Researcher: The target is a DUF1508 domain-containing protein from Microbacteriaceae.

Target sequence: MSHSQHFYLIENGHGRWIIRHQITDVMAGSVLRTAGGFRLKNENARTVGNFPTIEAALEGLYSTV

Starting binder: MITIEQVRRRVREAKENYSSPLRQRIQLLQVLKQVIREYSSEREKRRVLDALFDAAAEVFGGGSPEKIARQKARNYKLVEEVEREMA

The predicted pose of the binder on its target:
């Protein structure tokens, strides 16, 4: 599944990324590297979950639509 | 074939008709794919895609000239990816 058609990431500090929607540049969420993996928050700053990879985290945003 | 005027209308409608940023972006991705599908001339395709991205920046975005330039470069990387997947 290609998430790059839907989102892109911008580094916002060490172990921190902002996720933005392609084309519109609107905020989609954020990812924080943690000791156990990657914590994903959505556009409403609510935690979606913890994921083993950034790619898996992006699937979390895509599937919550 | 979708025209520049229709592209601009579709961008405004995405903002107006949907409250969800995800649904808004899905609409614009559909327009992008429609332009790629309908235009065989690279020059005309580029012209219509430029209109799409300019409208999106106007309706959804804004920011410094440097930010806008980076977004345009990213938009054309996205076009290449979509073309590869549609091929």
């Amino acid at each position: 599944m290609s998430h790059s058609q839907h989102f892109y990431l911008i580094e916002n500090g060490h172990g921190r990324w902002i996720i933005r929607h392609q084309i519109t540049d609107v905020m989609a969420g954020s990812v924080l590297r943690t000791a156990g993996g990657f914590r994903l928050k959505n556009e409403n700053a609510r935690t979606v979950g913890n994921f083993p990879t950034i790619e898996a985290a992006l699937e979390g945003l895509y599937s919550t639509v | 074939m979708i025209t520049i005027e229709q592209v601009r209308r579709r961008v405004r409608e995405a903002k107006e008709n949907y409250s969800s940023p995800l649904r808004q972006r899905i609409q614009l991705l559909q327009v992008l794919k429609q332009v790629i599908r309908e235009y065989s001339s690279e020059r005309e395709k580029r012209r219509v895609l430029d209109a799409l991205f300019d409208a999106a920046a106007e309706v959804f975005g804004g920011g410094s000239p440097e930010k806008i330039a980076r977004q345009k470069a990213r938009n054309y990387k996205l076009v290449e990816e979509v073309e590869r997947e549609m091929a």

Modeller: All structures and outcomes here are computed rather than measured, so real binding may differ.

Researcher: Does L to R at binder position 28 bring stronger binding than the starting design?

Modeller: No, predicted binding weakens greatly. L28 rests against the target's I23 and T24, whereas the arginine variant cannot be placed reliably. A charge probably suits this largely nonpolar spot poorly. The start remains the incumbent.

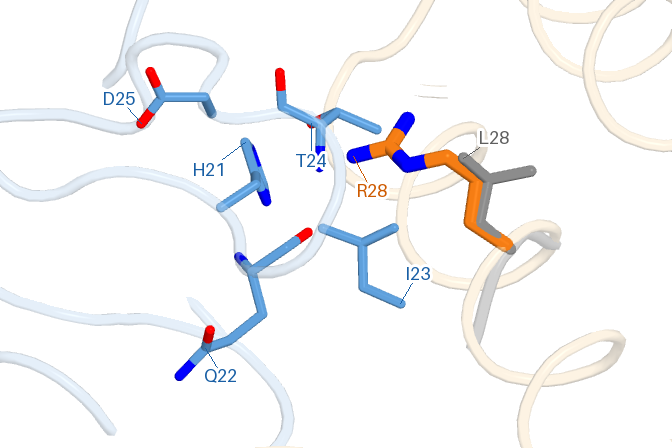
L to R at 28, overlaid on the earlier pose, with the old side chain gray, the new orange and target residues H21 to D25 blue. Throughout, dashed lines are the polar contacts of just the one model drawn; the text counts only contacts that most of the models share.

Researcher: Would L to H at 29, F to W at 53 and K to L at 67 hurt the binder's grip?

Modeller: No, predicted binding holds about steady, so the incumbent stays. Histidine keeps leucine's contact with target Q5 but loses I23. Tryptophan preserves an aromatic contact with target I23, and neither residue at 67 steadily engages the target.

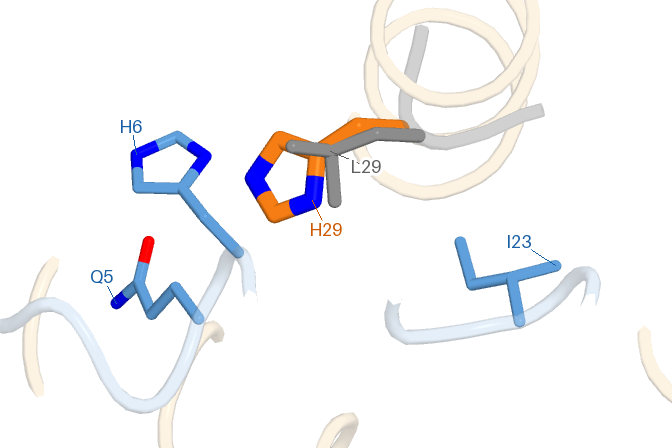
L to H at 29, with target Q5, H6 and I23.

Researcher: Is Q to N at 71 a gain or a loss?

Modeller: A predicted gain, and it is carried forward. Asparagine retains the contact with target D25 and adds a hydrogen bond to the target's I23 backbone. Being one carbon shorter seems to position the amide better. Binder R25 also picks up target Q22 and T24.

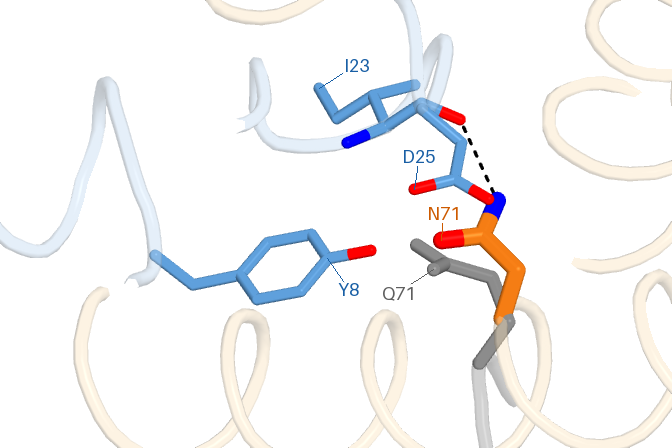
Q to N at 71, with target Y8, I23 and D25.

Researcher: K to E at 33 would impair recognition of the target. True?

Modeller: True, modelled recognition suffers, so lysine stays. Its hydrogen bond to target Q5 disappears, and glutamate, shorter and oppositely charged, finds no steady partner. Binder E85 also loses its bond to that glutamine, suggesting a shared polar network.

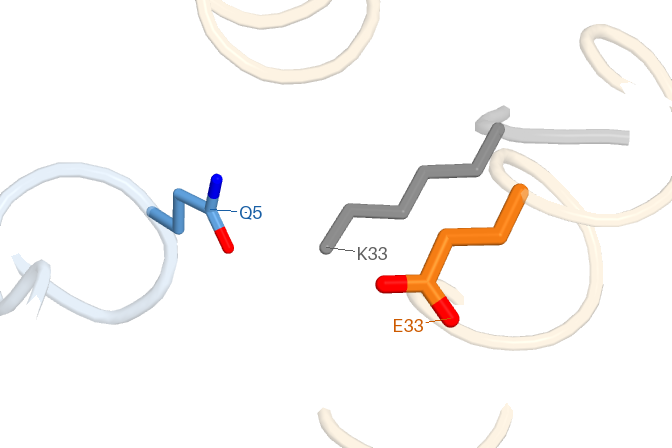
K to E at 33, with target Q5.

Researcher: Is L to A at 29 a gain-of-affinity mutation?

Modeller: No, it reduces predicted affinity and is dropped. Leucine lies against target Q5 and I23, while alanine only grazes I23. Binder K33 and V82 lose target Q5 too, so leucine's bulk may support neighbouring contacts.

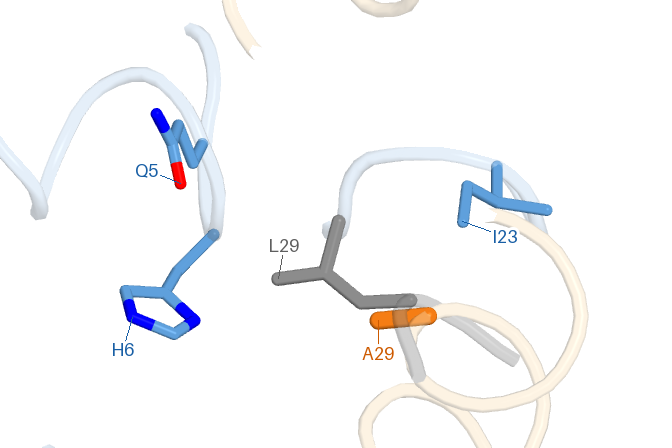
L to A at 29, with target Q5, H6 and I23.

Researcher: Do P to I at 21, A to K at 56 and L to I at 78 strengthen binding over the incumbent?

Modeller: No, predicted binding falls sharply, with no dependable pose. In the incumbent, which stays, P21 meets target H21 and V26, A56 skims target I23, and L78 touches target Q5, Q22 and I23. Lysine might crowd the site, but this round cannot separate the mutations.

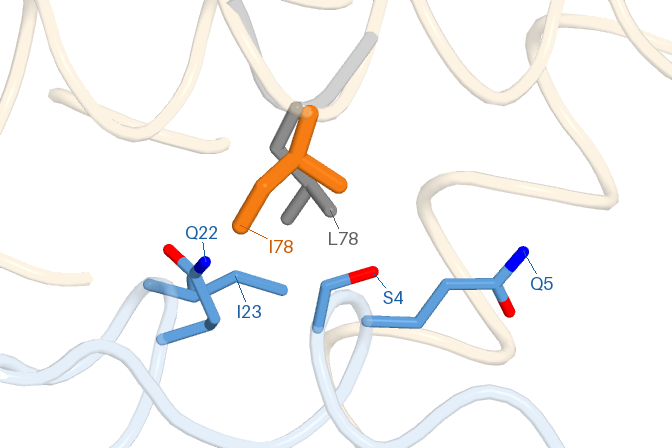
L to I at 78, overlaid on the earlier pose, with target S4, Q5, Q22 and I23.

Researcher: Would L to V at 29, A to L at 56 and E to H at 85 hurt the grip?

Modeller: Yes, the modelled grip is much weaker, and the set is discarded. L29 and, faintly, A56 touch target I23, while E85 hydrogen-bonds to target Q5. The variant has no trustworthy placement, so disturbed packing around that isoleucine is only a guess.

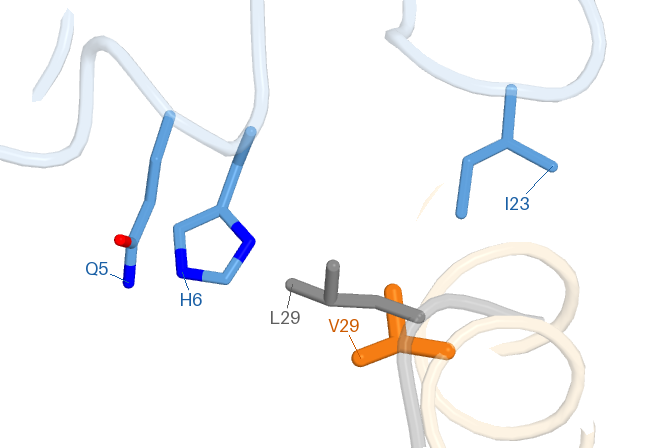
L to V at 29, with target Q5, H6 and I23.

Researcher: Are R to H at 25, L to M at 32 and K to E at 77 a gain or a loss together?

Modeller: A large predicted gain, and all three enter the incumbent. Arginine hydrogen-bonds to target H6 and its backbone. Histidine keeps the side-chain bond and engages the backbone of target Q5 and Q22 instead, still nestling against H6, H21 and Q22. Position 32 only brushes target I23 either way, and 77 has no steady contact. The compact ring is the likeliest contributor, though it is not isolated here.

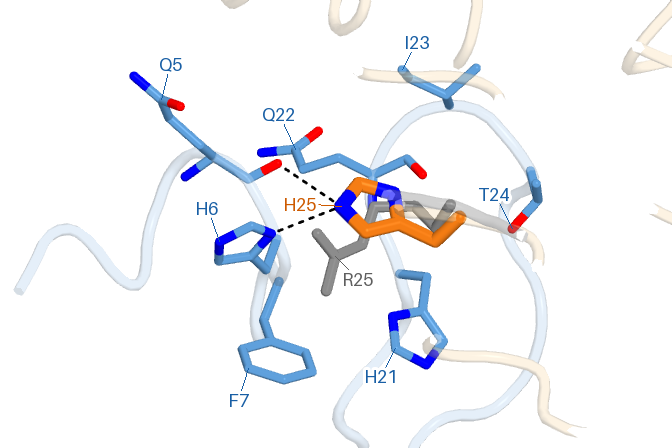
R to H at 25, with target Q5, H6, H21 and Q22.

Researcher: H to N at 25 would impair recognition. True?

Modeller: True, predicted recognition declines, and histidine stays. Asparagine still bonds to target H6 and the Q22 backbone, but loses the Q5 backbone bond and the packing against H6 and Q22. An amide apparently replaces only part of what the ring offers.

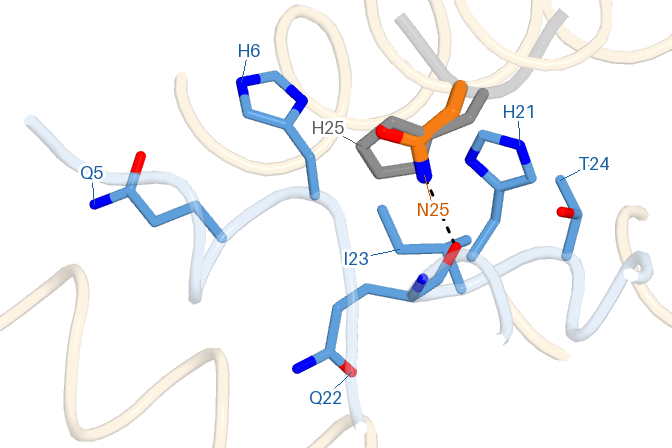
H to N at 25, with target Q5, H6, H21 and Q22.

Researcher: Does P to S at 21 raise affinity?

Modeller: No, predicted affinity is about unchanged, so proline remains. Serine exchanges packing against target V26 and E43 for hydrogen bonds to target H21 and E43. Meanwhile, binder N71 and N75 lose their bonds to the target's I23 backbone, perhaps cancelling any benefit.

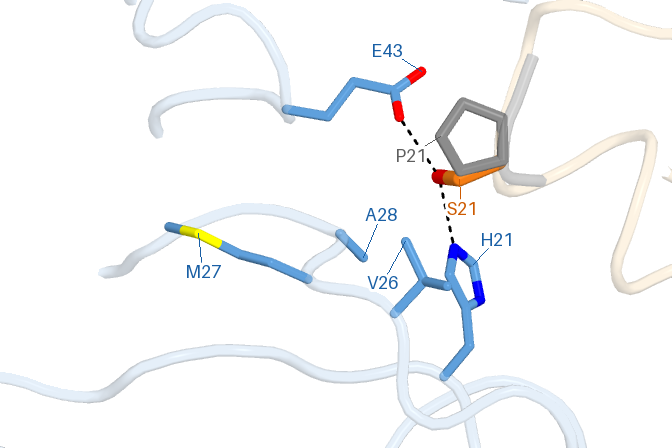
P to S at 21, with target H21, V26 and E43.

Researcher: With H25 now in the binder, does L to A at 29 bring stronger binding?

Modeller: No, computed binding weakens again, and leucine is kept. Its contact with target I23 dwindles to a light touch, with no other contact changing. A methyl group is probably too small to fill the space.

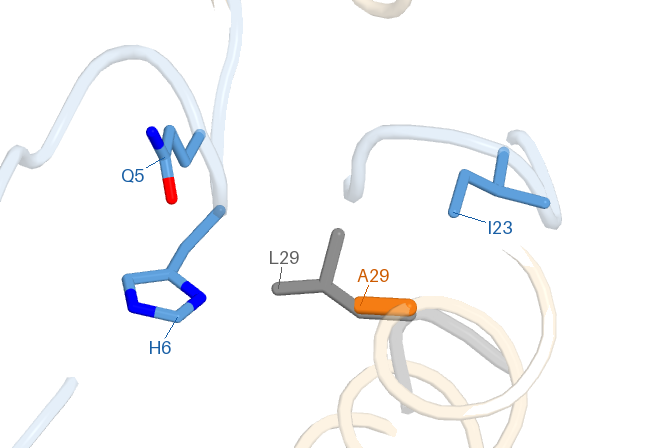
L to A at 29 in the H25 binder, with target Q5, H6 and I23.

Researcher: Would A to R at 56, E to K at 81 and E to Q at 85 hurt the grip?

Modeller: Yes, predicted binding is far weaker, and none is retained. Where alanine hardly reaches target I23, arginine bonds to the backbone of I23 and T24. Positions 81 and 85 keep their bonds to target S4 and Q5. However, binder F53 and F60 lose target I23 and V26, respectively. Lost aromatic packing may outweigh the new bonds, and the shift toward positive charge could also matter.

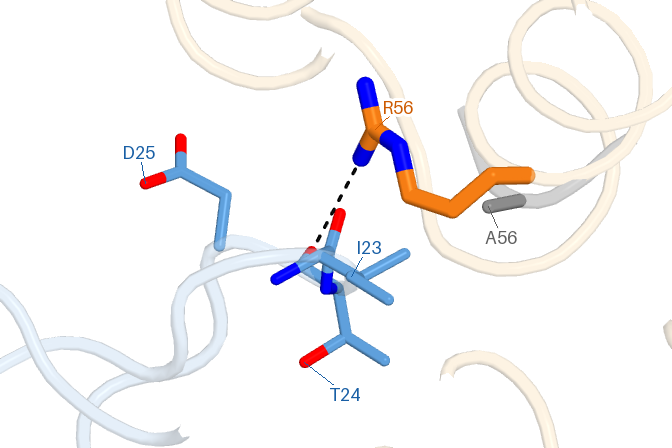
A to R at 56, with target I23, T24 and D25.

Researcher: Gain or loss for L to F at 22, M to S at 32 and R to S at 74?

Modeller: A large predicted loss, leaving the incumbent in place. L22 sits against target H21 and Y62, M32 grazes target I23, and R74 hydrogen-bonds to target Y8. The variant's placement is too uncertain to show which mutation matters.

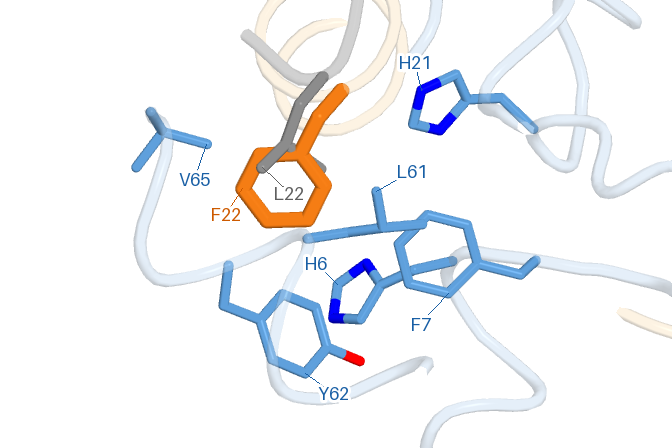
L to F at 22, overlaid on the earlier pose, with target H21, Y62 and V65.

Researcher: L to T at 22, R to Y at 23 and N to I at 75 would impair recognition. True?

Modeller: True, recognition is expected to worsen, so they are dropped. Threonine loses target Y62 and scarcely reaches H21. Isoleucine touches target Q22 and I23, but its side chain cannot make asparagine's bond to the I23 backbone. Binder position 23 has no steady contact either way. Binder H25 also loses its bond to target H6, so several losses may contribute.

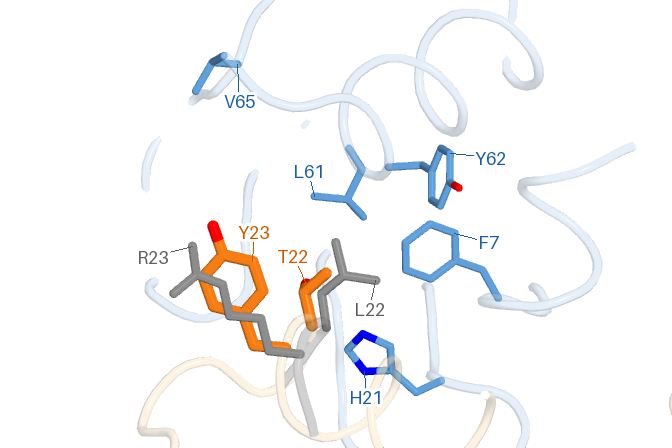
L to T at 22 and R to Y at 23, with target F7, H21 and Y62.

Researcher: Do R to E at 23, H to N at 25 and L to A at 29 raise affinity?

Modeller: No, predicted affinity is roughly level, and the incumbent stays. E23 has no steady partner, N25 shifts its bonds to the backbone of target H6, I23 and T24, and position 29 trades target I23 for M1. Binder L22 and I26 gain target F7 and Y62, respectively. This rearrangement may explain why mutations that hurt singly are tolerated here.

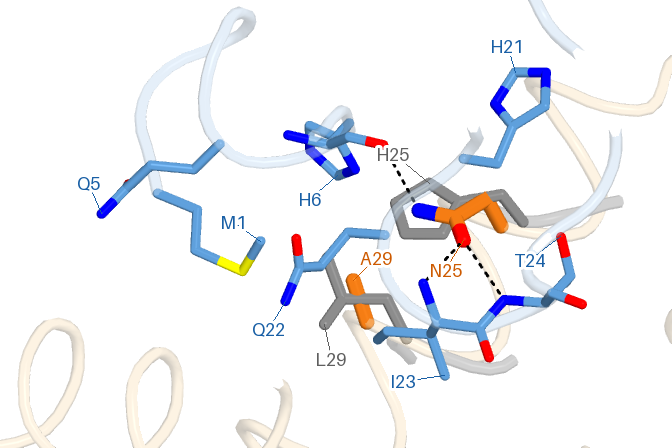
H to N at 25 and L to A at 29, with target M1, H6, I23 and T24.

Researcher: Do P to T at 21, L to Q at 22 and V to R at 82 bring stronger binding?

Modeller: No, modelled binding weakens greatly, and they are set aside. The pose changes: threonine keeps target V26, but glutamine loses leucine's contacts with target H21 and Y62. Position 82 goes from skimming target Q5 to lying against target W17, R33 and F38. No single mutation can be blamed.

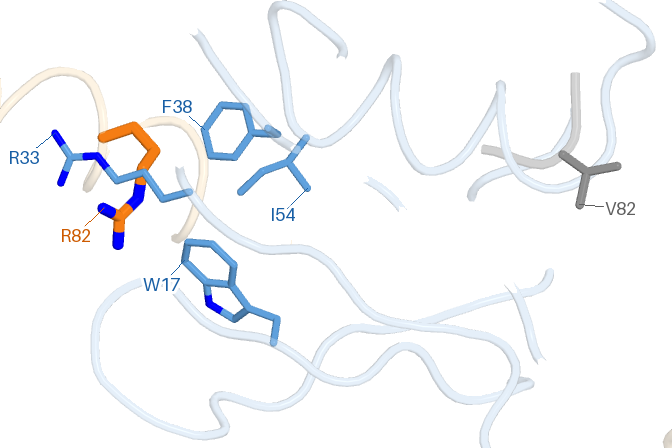
V to R at 82, with the old binder overlaid on the new pose beside target W17, R33 and F38.

Researcher: Would L to R at 78 hurt the grip?

Modeller: Yes, predicted binding weakens, so leucine stays. It covers target Q5, Q22 and I23, whereas arginine reaches only S4 and Q22. Losing nonpolar contact with that isoleucine is a plausible cause.

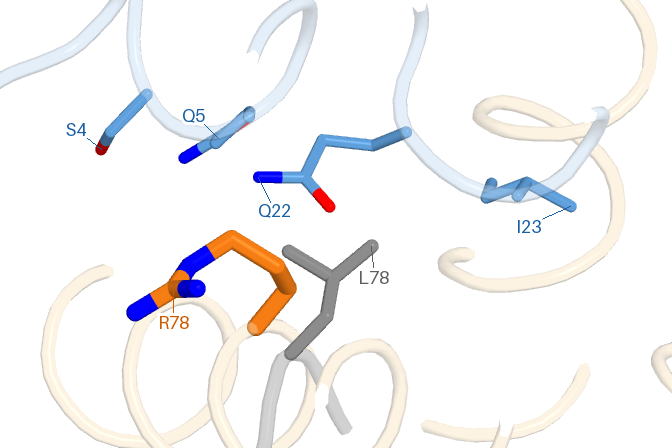
L to R at 78, with target S4, Q5, Q22 and I23.

Researcher: Are L to F at 29, F to I at 53 and A to F at 56 a gain or a loss?

Modeller: A heavy predicted loss, and none is kept. The original residues all border target I23, alanine only lightly. New rings might overcrowd it, but there is no reliable pose to confirm that.

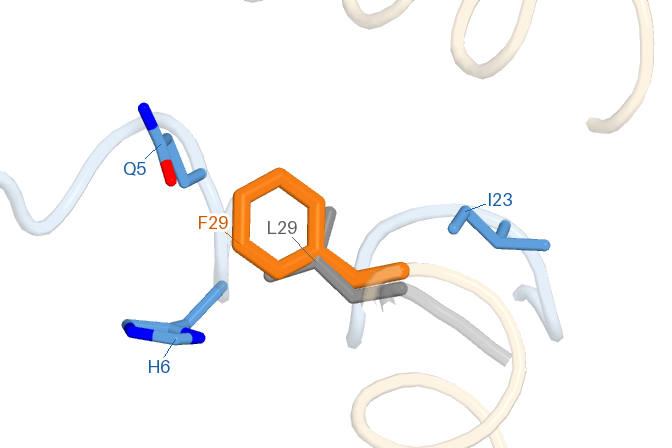
L to F at 29, overlaid on the earlier pose, with target Q5, H6 and I23.

Researcher: L to V at 28 would impair recognition. True?

Modeller: Not true; predicted recognition stays about steady, and the incumbent stands. Valine keeps target I23 and adds T24, although binder N71 and N75 lose their bonds to the target backbone. Unlike arginine, it preserves the position's nonpolar character, which may be why it is tolerated.

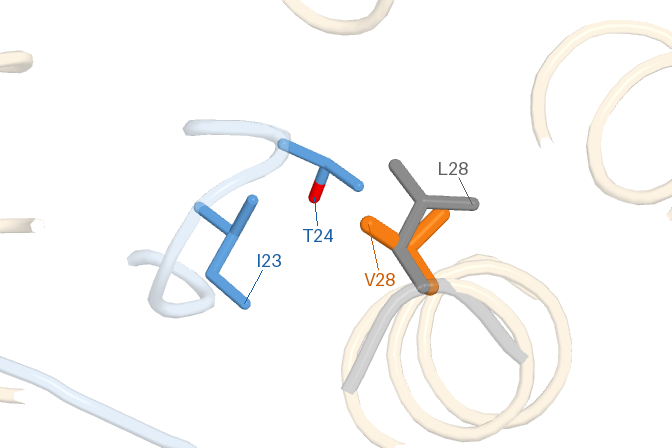
L to V at 28, with target I23 and T24.

Researcher: Which design is best overall?

Modeller: The one carrying R to H at 25, L to M at 32, Q to N at 71 and K to E at 77, predicted to bind far better than the start.

Final binder: MITIEQVRRRVREAKENYSSPLRQHIQLLQVMKQVIREYSSEREKRRVLDALFDAAAEVFGGGSPEKIARNKARNYELVEEVEREMA

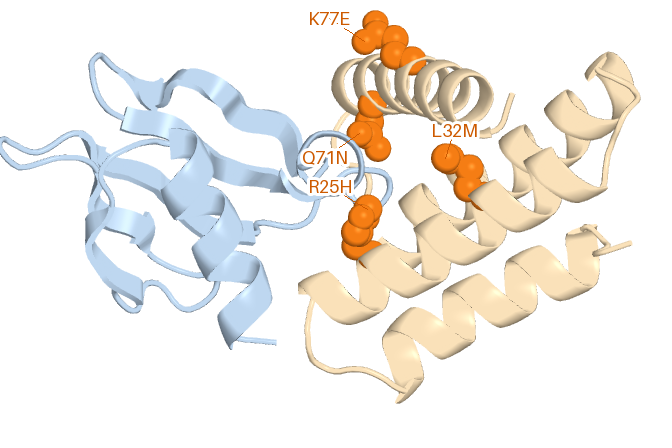
The final complex, with the target pale blue, the binder pale orange and side chains that differ from the start as orange spheres.

Researcher: What does this target want from a binder?

Modeller: The predictions favor a nonpolar surround for target I23: leucine or valine at binder position 28, leucines at 29 and 78, and an aromatic at 53. They favor histidine at 25, against target H6, H21 and Q22, and short amides at 71 and 75 that reach the target's I23 backbone.

Around these, the favored binder keeps K33 and E85 bonded to target Q5, E81 to target S4 and R74 to target Y8. Its L22 covers target H21 and Y62, its F60 covers target T24 and V26, and its position 21 accepts proline or serine.

The predictions argue against arginine at 28 or 78, glutamate at 33, and lone changes to alanine at 29 or asparagine at 25. Enlarging binder A56 or replacing L22 also looks risky, though that evidence comes only from combined mutations. Extra hydrogen bonds do not guarantee better predicted binding when existing contacts are lost.